Mutating an antibody Fv against a KTSC domain-containing protein from Rhizobiaceae

Starting design: VH: QVQLPESGPRLVKPSETLSLTCSVSGESISSGYSSWTWIRQHPGKGLEWIGNINYSGRTKYSPSLKTRLTISIDTSKNQFYLRLNSATAADTAVYYCARIKQNDGDSGSSYPAMDVWGQGTTVTVSS VL: DIVMTQSPLSLPVTPGEPASISCRSSQSPPSKYESRLLDWYLQKPGQSPQLLIYLLSNRFSGVPDRFSGSGSGTYFTLKISRVEAEDVGVYYCMQSWKRPYTFGQGTKVEIK

Target: MQAELNSSLFDAAAYDESAERLRLFMKNGQIREFETVPVQVFQQLAGSRSPGQYYIENIRSKFPMFG

The two are predicted to dock like this:
């Protein structure tokens, strides 16, 4: 699953449901990967009016990083 | 400057366990959101990804090796390890450890490009 | 597994010539953003591999600007605008959008 994000931080998000993996494609060229992310979190990020704020509040420090 | 020397026996008999150590210097192995990788290079076949271990001890293994493979970390020694059970001649290779390049910022989430490599250690599996 | 196929496997060059190495994936990346998860490594004679290009087109620290990477879909290219003697070695692409991460079989660049 994937979504384009209307955000000053992100271009897009990609989610692999079987792996529970979230990839965030940053406008600065970085990629952030998180694991054990419920599909509901991806759906809420993708549907958010402010994806950058949603990320800061609900993702950044809440999920283990993918390694 | 981060260095990743590999060490372990150079000769392993068939059916025995191949065991290698990567000693990390110049950085704490658990600093930030670091991830660490084993790669091997077969004679004439190029590079093969073996698996990763991250700062929290979470591992990801190549499916072709996973039934024989254990990667582990010891933060007190600043080392991570490769164990490959039931060695065969097909496991003969140069083994490298490597650091996965970290992003800047609060998450430190990994992008699986390997920016620092060890010097490599040759392991021969032979009777 | 995604098979990465490099071409050519052997590339003799004269210093000052351009060089081009291709890498083709057996499967498409799931998105245009994930097509950027393609790196290039150089293994100079007697050395460990070293990162050359990451995220499709970014030169790693210390890599000269004569190296450039590009690509989309299943087709990826490394270009050297003017080959120098220090550029000899084996070049590998690696995809990282799907585990297991897989390398191309390598392209040996050598002075003819």
């Amino acid at each position: 699953m994937q979504a384009e994000l209307n955000s000053s931080l992100f271009d897009a998000a990609a989610y692999d449901e079987s792996a529970e993996r979230l990839r965030l494609f940053m406008k600065n060229g970085q990629i952030r990967e998180f694991e054990t992310v419920p599909v509901q979190v991806f759906q809420q990020l993708a549907g958010s009016r402010s994806p950058g704020q949603y990320y800061i509040e609900n993702i950044r420090s809440k999920f283990p990083m993918f390694g | 400057q981060v260095q990743l020397p590999e060490s372990g026996p150079r000769l392993v008999k068939p059916s025995e366990t191949l065991s290698l150590t990567c000693s990390v210097s110049g950085e704490s192995i658990s600093s930030g959101y670091s991830s660490w990788t084993w790669i091997r290079q077969h004679p004439g076949k190029g590079l093969e990804w073996i698996g990763n271990i991250n700062y929290s001890g979470r591992t990801k293994y190549s499916p072709s090796l996973k039934t024989r493979l254990t990667i582990s970390i010891d933060t007190s020694k600043n080392q991570f390890y490769l164990r490959l059970n039931s060695a065969t001649a097909a496991d003969t290779a140069v083994y490298y450890c490597a650091r996965i390049k970290q992003n800047d910022g609060d998450s430190g989430s990994s992008y699986p490009a390997m920016d620092v490599w060890g010097q490599g250690t040759t392991v021969t599996v032979s009777s | 597994d995604i098979v990465m196929t490099q071409s050519p496997l052997s590339l003799p060059v004269t210093p000052g010539e351009p060089a081009s190495i291709s890498c083709r994936s057996s499967q498409s990346p799931p998105s245009k953003y994930e097509s950027r998860l393609l790196d290039w490594y150089l293994q100079k004679p007697g050395q460990s591999p070293q990162l050359l290009i990451y995220l499709l087109s970014n030169r790693f620290s210390g890599v000269p600007d004569r190296f450039s990477g590009s690509g989309s879909g299943t087709y990826f290219t490394l270009k050297i605008s003017r080959v120098e003697a220090e550029d000899v070695g084996v070049y590998y692409c690696m995809q990282s959008w799907k585990r297991p991460y897989t390398f191309g079989q390598g392209t040996k660049v050598e002075i003819k």

Numbering runs sequentially along each chain. Binder residues carry VH or VL; all others are the target's. Every structure and binding effect here, however plausible, is computed rather than measured.

The starting VH lies along the target's tail, Met65 to Gly67, and forms salt bridges from VH Lys60 to Glu35 and from VH Asp106 to Arg32. VL covers a neighbouring patch of strands: VL Tyr33 lies over Glu4, Asp11, Ala12 and Phe25, VL Glu34 pairs with Arg23, and VL Leu37 and VL Leu55 meet Ile31. Each step mutates the incumbent, the best design so far.

1. Problem: VH Gly32, in CDR-H1, has no steady target contact. Does VH p.Gly32Arg give the target a stronger partner? Solution: Yes, a stronger one is predicted, and it becomes the incumbent. The arginine hydrogen-bonds to the backbone of Arg60 and Phe63, probably because its long side chain brings donors within reach of this loop's carbonyls. VH Tyr55 and VH Gln102 also gain contacts.

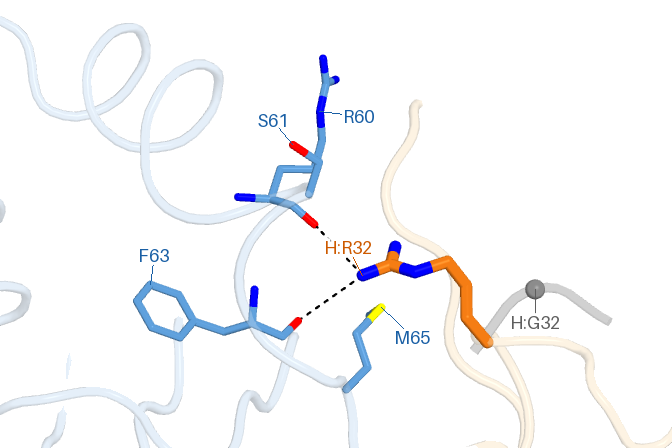
VH p.Gly32Arg near Arg60 and Phe63, old binder overlaid on the new pose, with the old residue gray, the new orange and target residues blue. These views use one predicted model apiece and draw its polar contacts as dashes; only those that persist from model to model count as bonds in the text.

2. Problem: VH Ser110, in CDR-H3, shares a backbone hydrogen bond with Ile31. Describe how VH p.Ser110Thr binds. Solution: It is predicted to bind much as the incumbent does, and is not kept. Threonine makes no steady contact, so that bond seems dispensable.

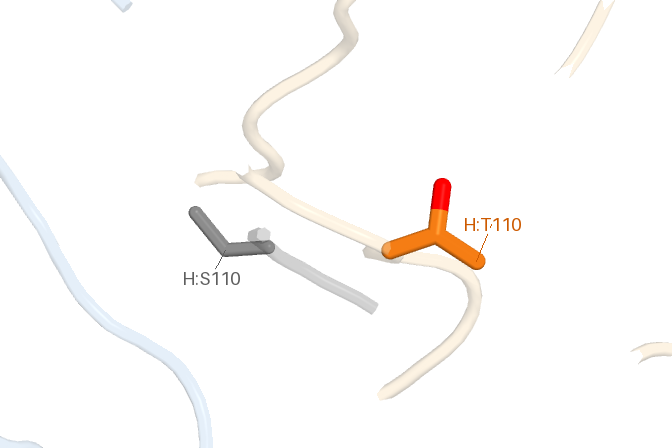
VH p.Ser110Thr, old binder overlaid on the new pose, with no target residue close enough to draw.

3. Problem: VH Ile100 (CDR-H3) grazes Gly67, and VL Arg36 (CDR-L1) grazes Gly29. How does VH p.Ile100Leu + VL p.Arg36Ile fare? Solution: It fares worse in the model. The leucine rests against Gly67 and the isoleucine brushes Ile31, while VH Tyr55 leaves Pro64. Neither mutation can be singled out.

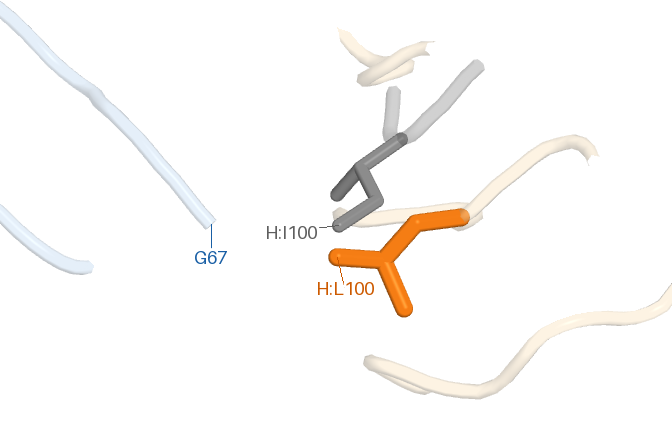
VH p.Ile100Leu with Gly67.

4. Problem: In CDR-H1, VH Arg32 bonds to the Arg60 and Phe63 backbone, and VH Ser35 skims Gly67. Is the binder worse after VH p.Arg32Asn + p.Ser35Glu? Solution: Yes, predicted binding is far worse. The glutamate engages Phe66 and Gly67, but the asparagine holds nothing steadily and the pose shifts. Asparagine may be too short, though the glutamate could share the blame.

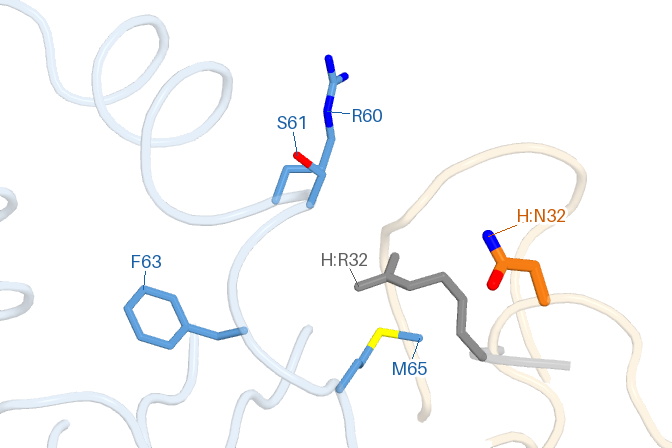
VH p.Arg32Asn near Arg60 and Phe63.

5. Problem: VL Glu34, in CDR-L1, lies against Arg23 and Phe25, forming a salt bridge with the former. State whether VL p.Glu34Ala is favourable. Solution: It is computed to be strongly unfavourable. Alanine only brushes Phe25. Losing both the charge pairing and the packing is the likely cost.

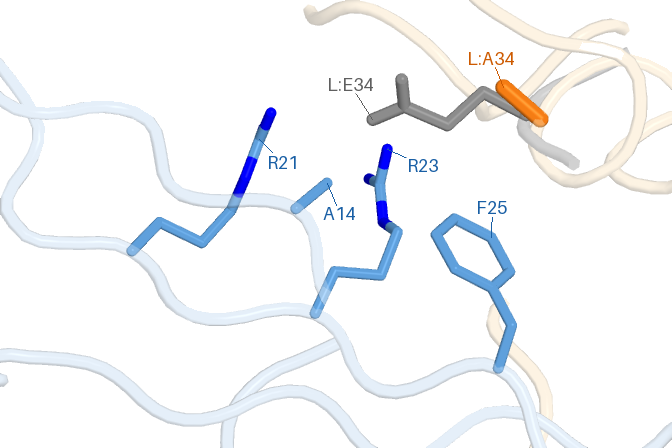
VL p.Glu34Ala near Arg23 and Phe25.

6. Problem: VL Leu55, in CDR-L2, rests on Ile31. Evaluate the effect of VL p.Leu55Phe on affinity. Solution: Predicted affinity decreases. The ring reaches Phe25 and Gly29 as well as Ile31, so lost contact is no explanation; perhaps it is too bulky here.

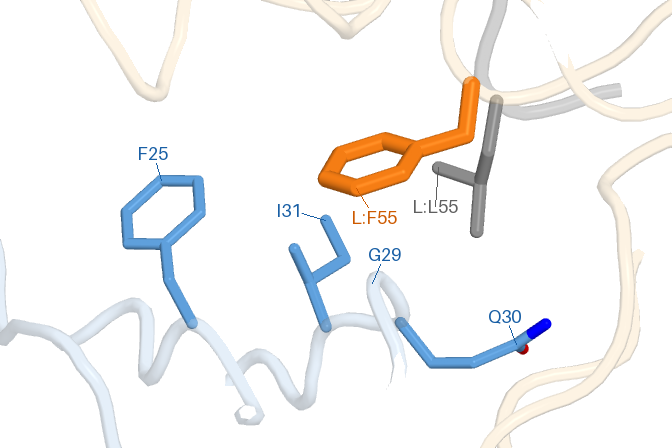
VL p.Leu55Phe near Phe25, Gly29 and Ile31.

7. Problem: VL Arg36 has only its light touch on Gly29. Does VL p.Arg36Glu make a stronger partner? Solution: No, the model gives a weaker one. Glutamate finds no steady contact. So small a change in contacts explains little, though negative charge may suit this spot poorly.

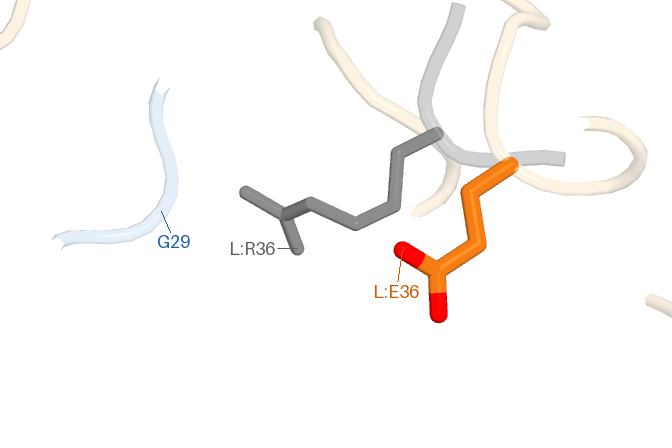
VL p.Arg36Glu with Gly29.

8. Problem: VH Gln102, in CDR-H3, bonds to the backbone of Glu33 and Phe66 and lies against Met65; VL Leu56 has no steady contact. Describe how VH p.Gln102His + VL p.Leu56Ala binds. Solution: It is predicted to bind much more weakly. Histidine touches Met65 and Phe66 but makes neither hydrogen bond, and VL loses packing on Arg23 and Ile31. Glutamine's flexible amide may fit better, or the alanine, still out of contact, may unsettle neighbouring loops.

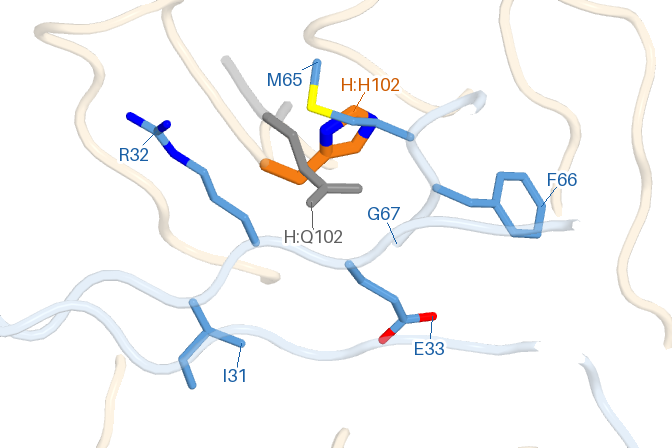
VH p.Gln102His near Glu33, Met65 and Phe66.

9. Problem: VL Arg36 skims Gly29, and VL Leu55 sits on Ile31. How does VL p.Arg36Leu + p.Leu55Asn fare? Solution: About equally in the model, so the incumbent stays. The leucine brushes Phe25 and Ile31, and the asparagine Gly29 and Ile31. Neither original residue seems essential, although the mutations could offset each other.

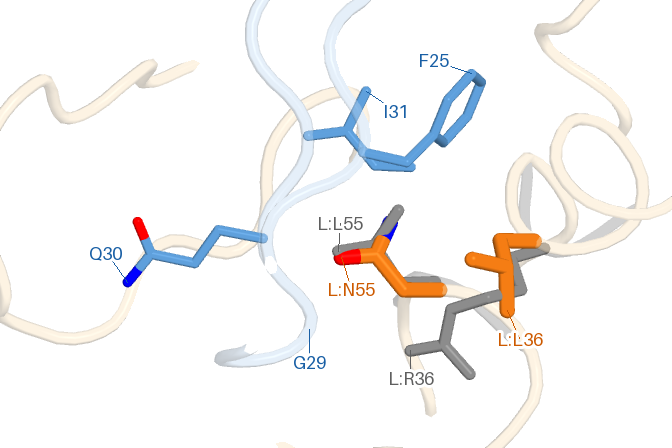
VL p.Arg36Leu + p.Leu55Asn near Phe25, Gly29 and Ile31.

10. Problem: VL Ser31 (CDR-L1) grazes Gln2, while VL Tyr101 (CDR-L3) packs against Gly67 and bonds to its backbone. Is the binder worse after VL p.Ser31Gly + p.Tyr101Asp? Solution: Yes, it is expected to bind worse. Glycine still grazes Gln2, but aspartate loses Gly67, and VL Glu34 parts from Arg23. Either loss could matter, and neither mutation is tested alone.

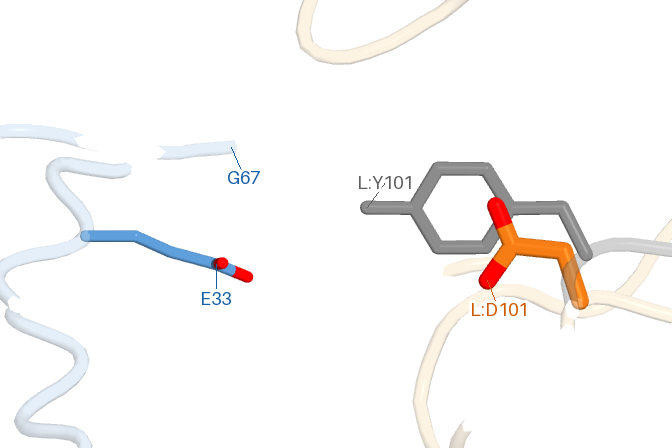
VL p.Tyr101Asp near Glu33 and Gly67.

11. Problem: VH Lys60, in CDR-H2, pairs with Glu35 and touches Phe66; VH Ser110 has its backbone bond to Ile31. State whether VH p.Lys60Ile + p.Ser110Tyr is favourable. Solution: The prediction is unfavourable. Isoleucine keeps Phe66 but cannot form the salt bridge, and tyrosine merely skims Gln30 to Arg32. The missing charge is a plausible cause, but VH Arg32 and VH Gln102 also lose contacts.

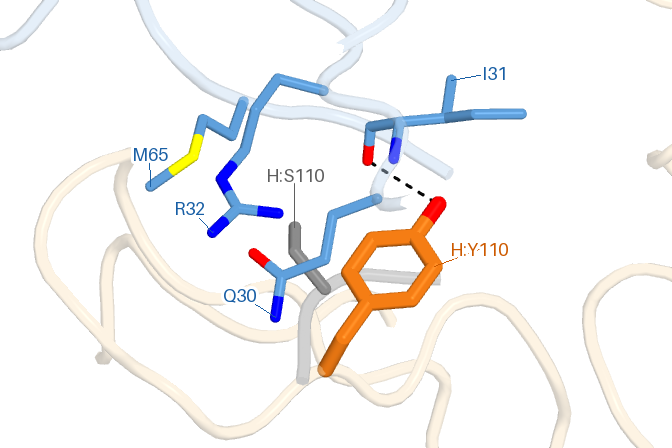
VH p.Ser110Tyr near Gln30, Ile31 and Arg32.

12. Problem: VH Arg32 reaches the backbone of Arg60 and Phe63. Evaluate the effect of VH p.Arg32Glu on affinity. Solution: Computed affinity decreases. Glutamate has no steady contact, presumably because a carboxylate cannot donate hydrogen bonds to carbonyls. With glycine and asparagine also making none, this position appears to need both length and donors.

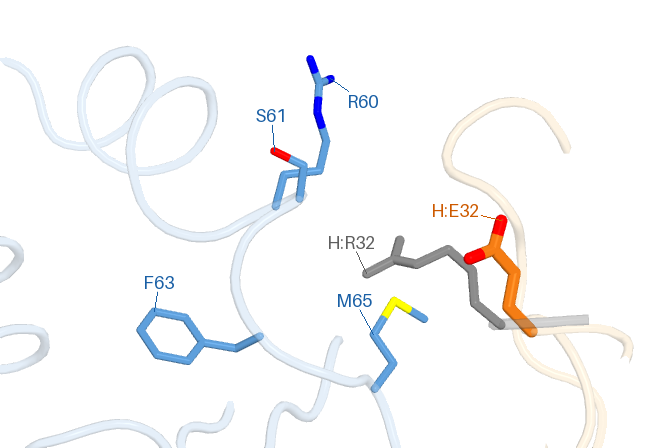
VH p.Arg32Glu near Arg60 and Phe63.

13. Problem: In CDR-H3, the backbone of VH Gly105 bonds to Arg32, and VH Gly108 grazes Gln30. Does VH p.Gly105Ser + p.Gly108Leu make a stronger partner? Solution: No, a weaker one is predicted. Serine only brushes Arg32, and leucine adds no real hold on Gln30. The lost bond may matter, or either side chain may disturb the loop's shape.

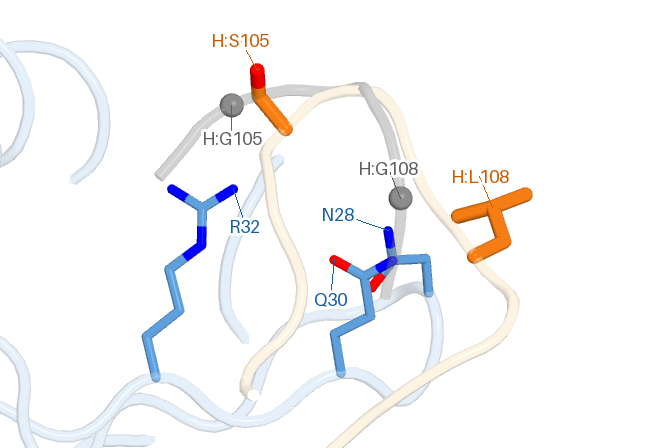
VH p.Gly105Ser + p.Gly108Leu near Gln30 and Arg32.

14. Problem: VH Ser110 bonds to Ile31, backbone to backbone. Describe how VH p.Ser110Asp binds. Solution: It binds more weakly in the model. Aspartate lies against Gln30 instead, and VH Arg58 leaves Phe66. Threonine gave up the same bond without penalty, so the added charge is the likelier cause.

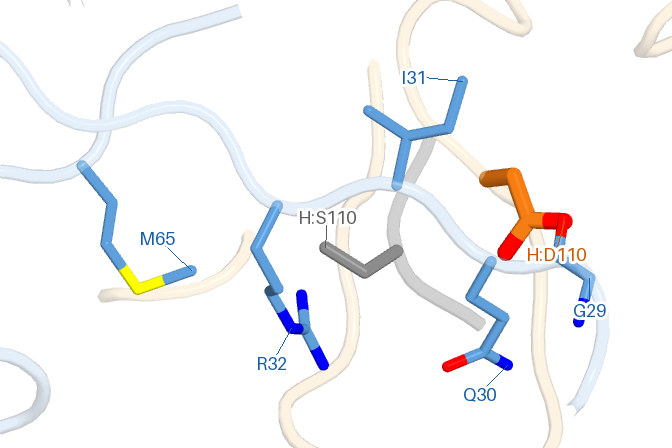
VH p.Ser110Asp near Gln30 and Ile31.

15. Problem: VH Gly105 bonds through its backbone to Arg32, while VH Pro112, also in CDR-H3, has no steady contact. How does VH p.Gly105Asp + p.Pro112Met fare? Solution: It is predicted to fare better, and becomes the incumbent. Aspartate keeps the bond, methionine packs against Ile31 and Glu33, and VH Asp104 newly engages Phe34, Tyr55 and Ser61. Hydrogen bonds from VH Arg32 to Arg60 and from VL Ser96 to Arg23 disappear. Added packing and a reseated loop probably outweigh these losses, but the credit belongs to the pair.

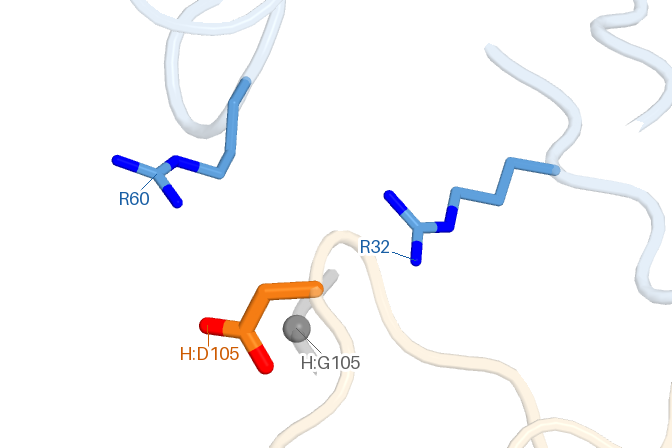
VH p.Gly105Asp near Arg32 and Arg60.

16. Problem: VH Lys101, in CDR-H3, has no steady contact. Is the binder worse after VH p.Lys101Tyr? Solution: No, predicted binding is about the same, and the incumbent stays. Tyrosine likewise stays clear of the target, which may explain the tolerance, although some contacts shift elsewhere.

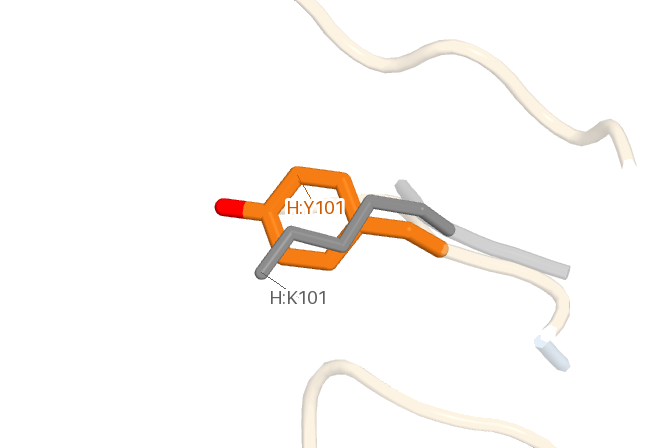
VH p.Lys101Tyr, with no target residue close enough to draw.

The best design is that of step 15, carrying VH p.Gly32Arg + p.Gly105Asp + p.Pro112Met. It is predicted to bind far better than the start, with moderate confidence in the modelled interface.

Final design: VH: QVQLPESGPRLVKPSETLSLTCSVSGESISSRYSSWTWIRQHPGKGLEWIGNINYSGRTKYSPSLKTRLTISIDTSKNQFYLRLNSATAADTAVYYCARIKQNDDDSGSSYMAMDVWGQGTTVTVSS VL: DIVMTQSPLSLPVTPGEPASISCRSSQSPPSKYESRLLDWYLQKPGQSPQLLIYLLSNRFSGVPDRFSGSGSGTYFTLKISRVEAEDVGVYYCMQSWKRPYTFGQGTKVEIK

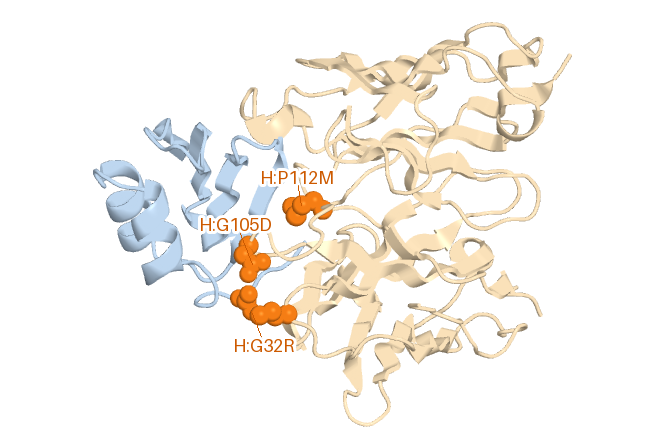
The final complex, target pale blue and binder pale orange, with side chains that differ from the start as orange spheres.

The predictions most clearly favour a long hydrogen-bond donor at VH position 32, facing the backbone around Phe63, and glutamate at VL position 34, against Arg23 and Phe25. Evidence from paired mutations also favours glutamine at VH 102 for the Glu33 backbone, a positive charge at VH 60 for Glu35, and tyrosine at VL 101 for Gly67. In CDR-H3, aspartate at VH 105 beside Arg32 is favoured together with methionine at VH 112 over Ile31 and Glu33.

The predictions argue against removing the partner of Arg23, placing acids at VH 32, VH 110 or VL 36, and putting phenylalanine at VL 55, where touching more of the target comes with weaker modelled binding.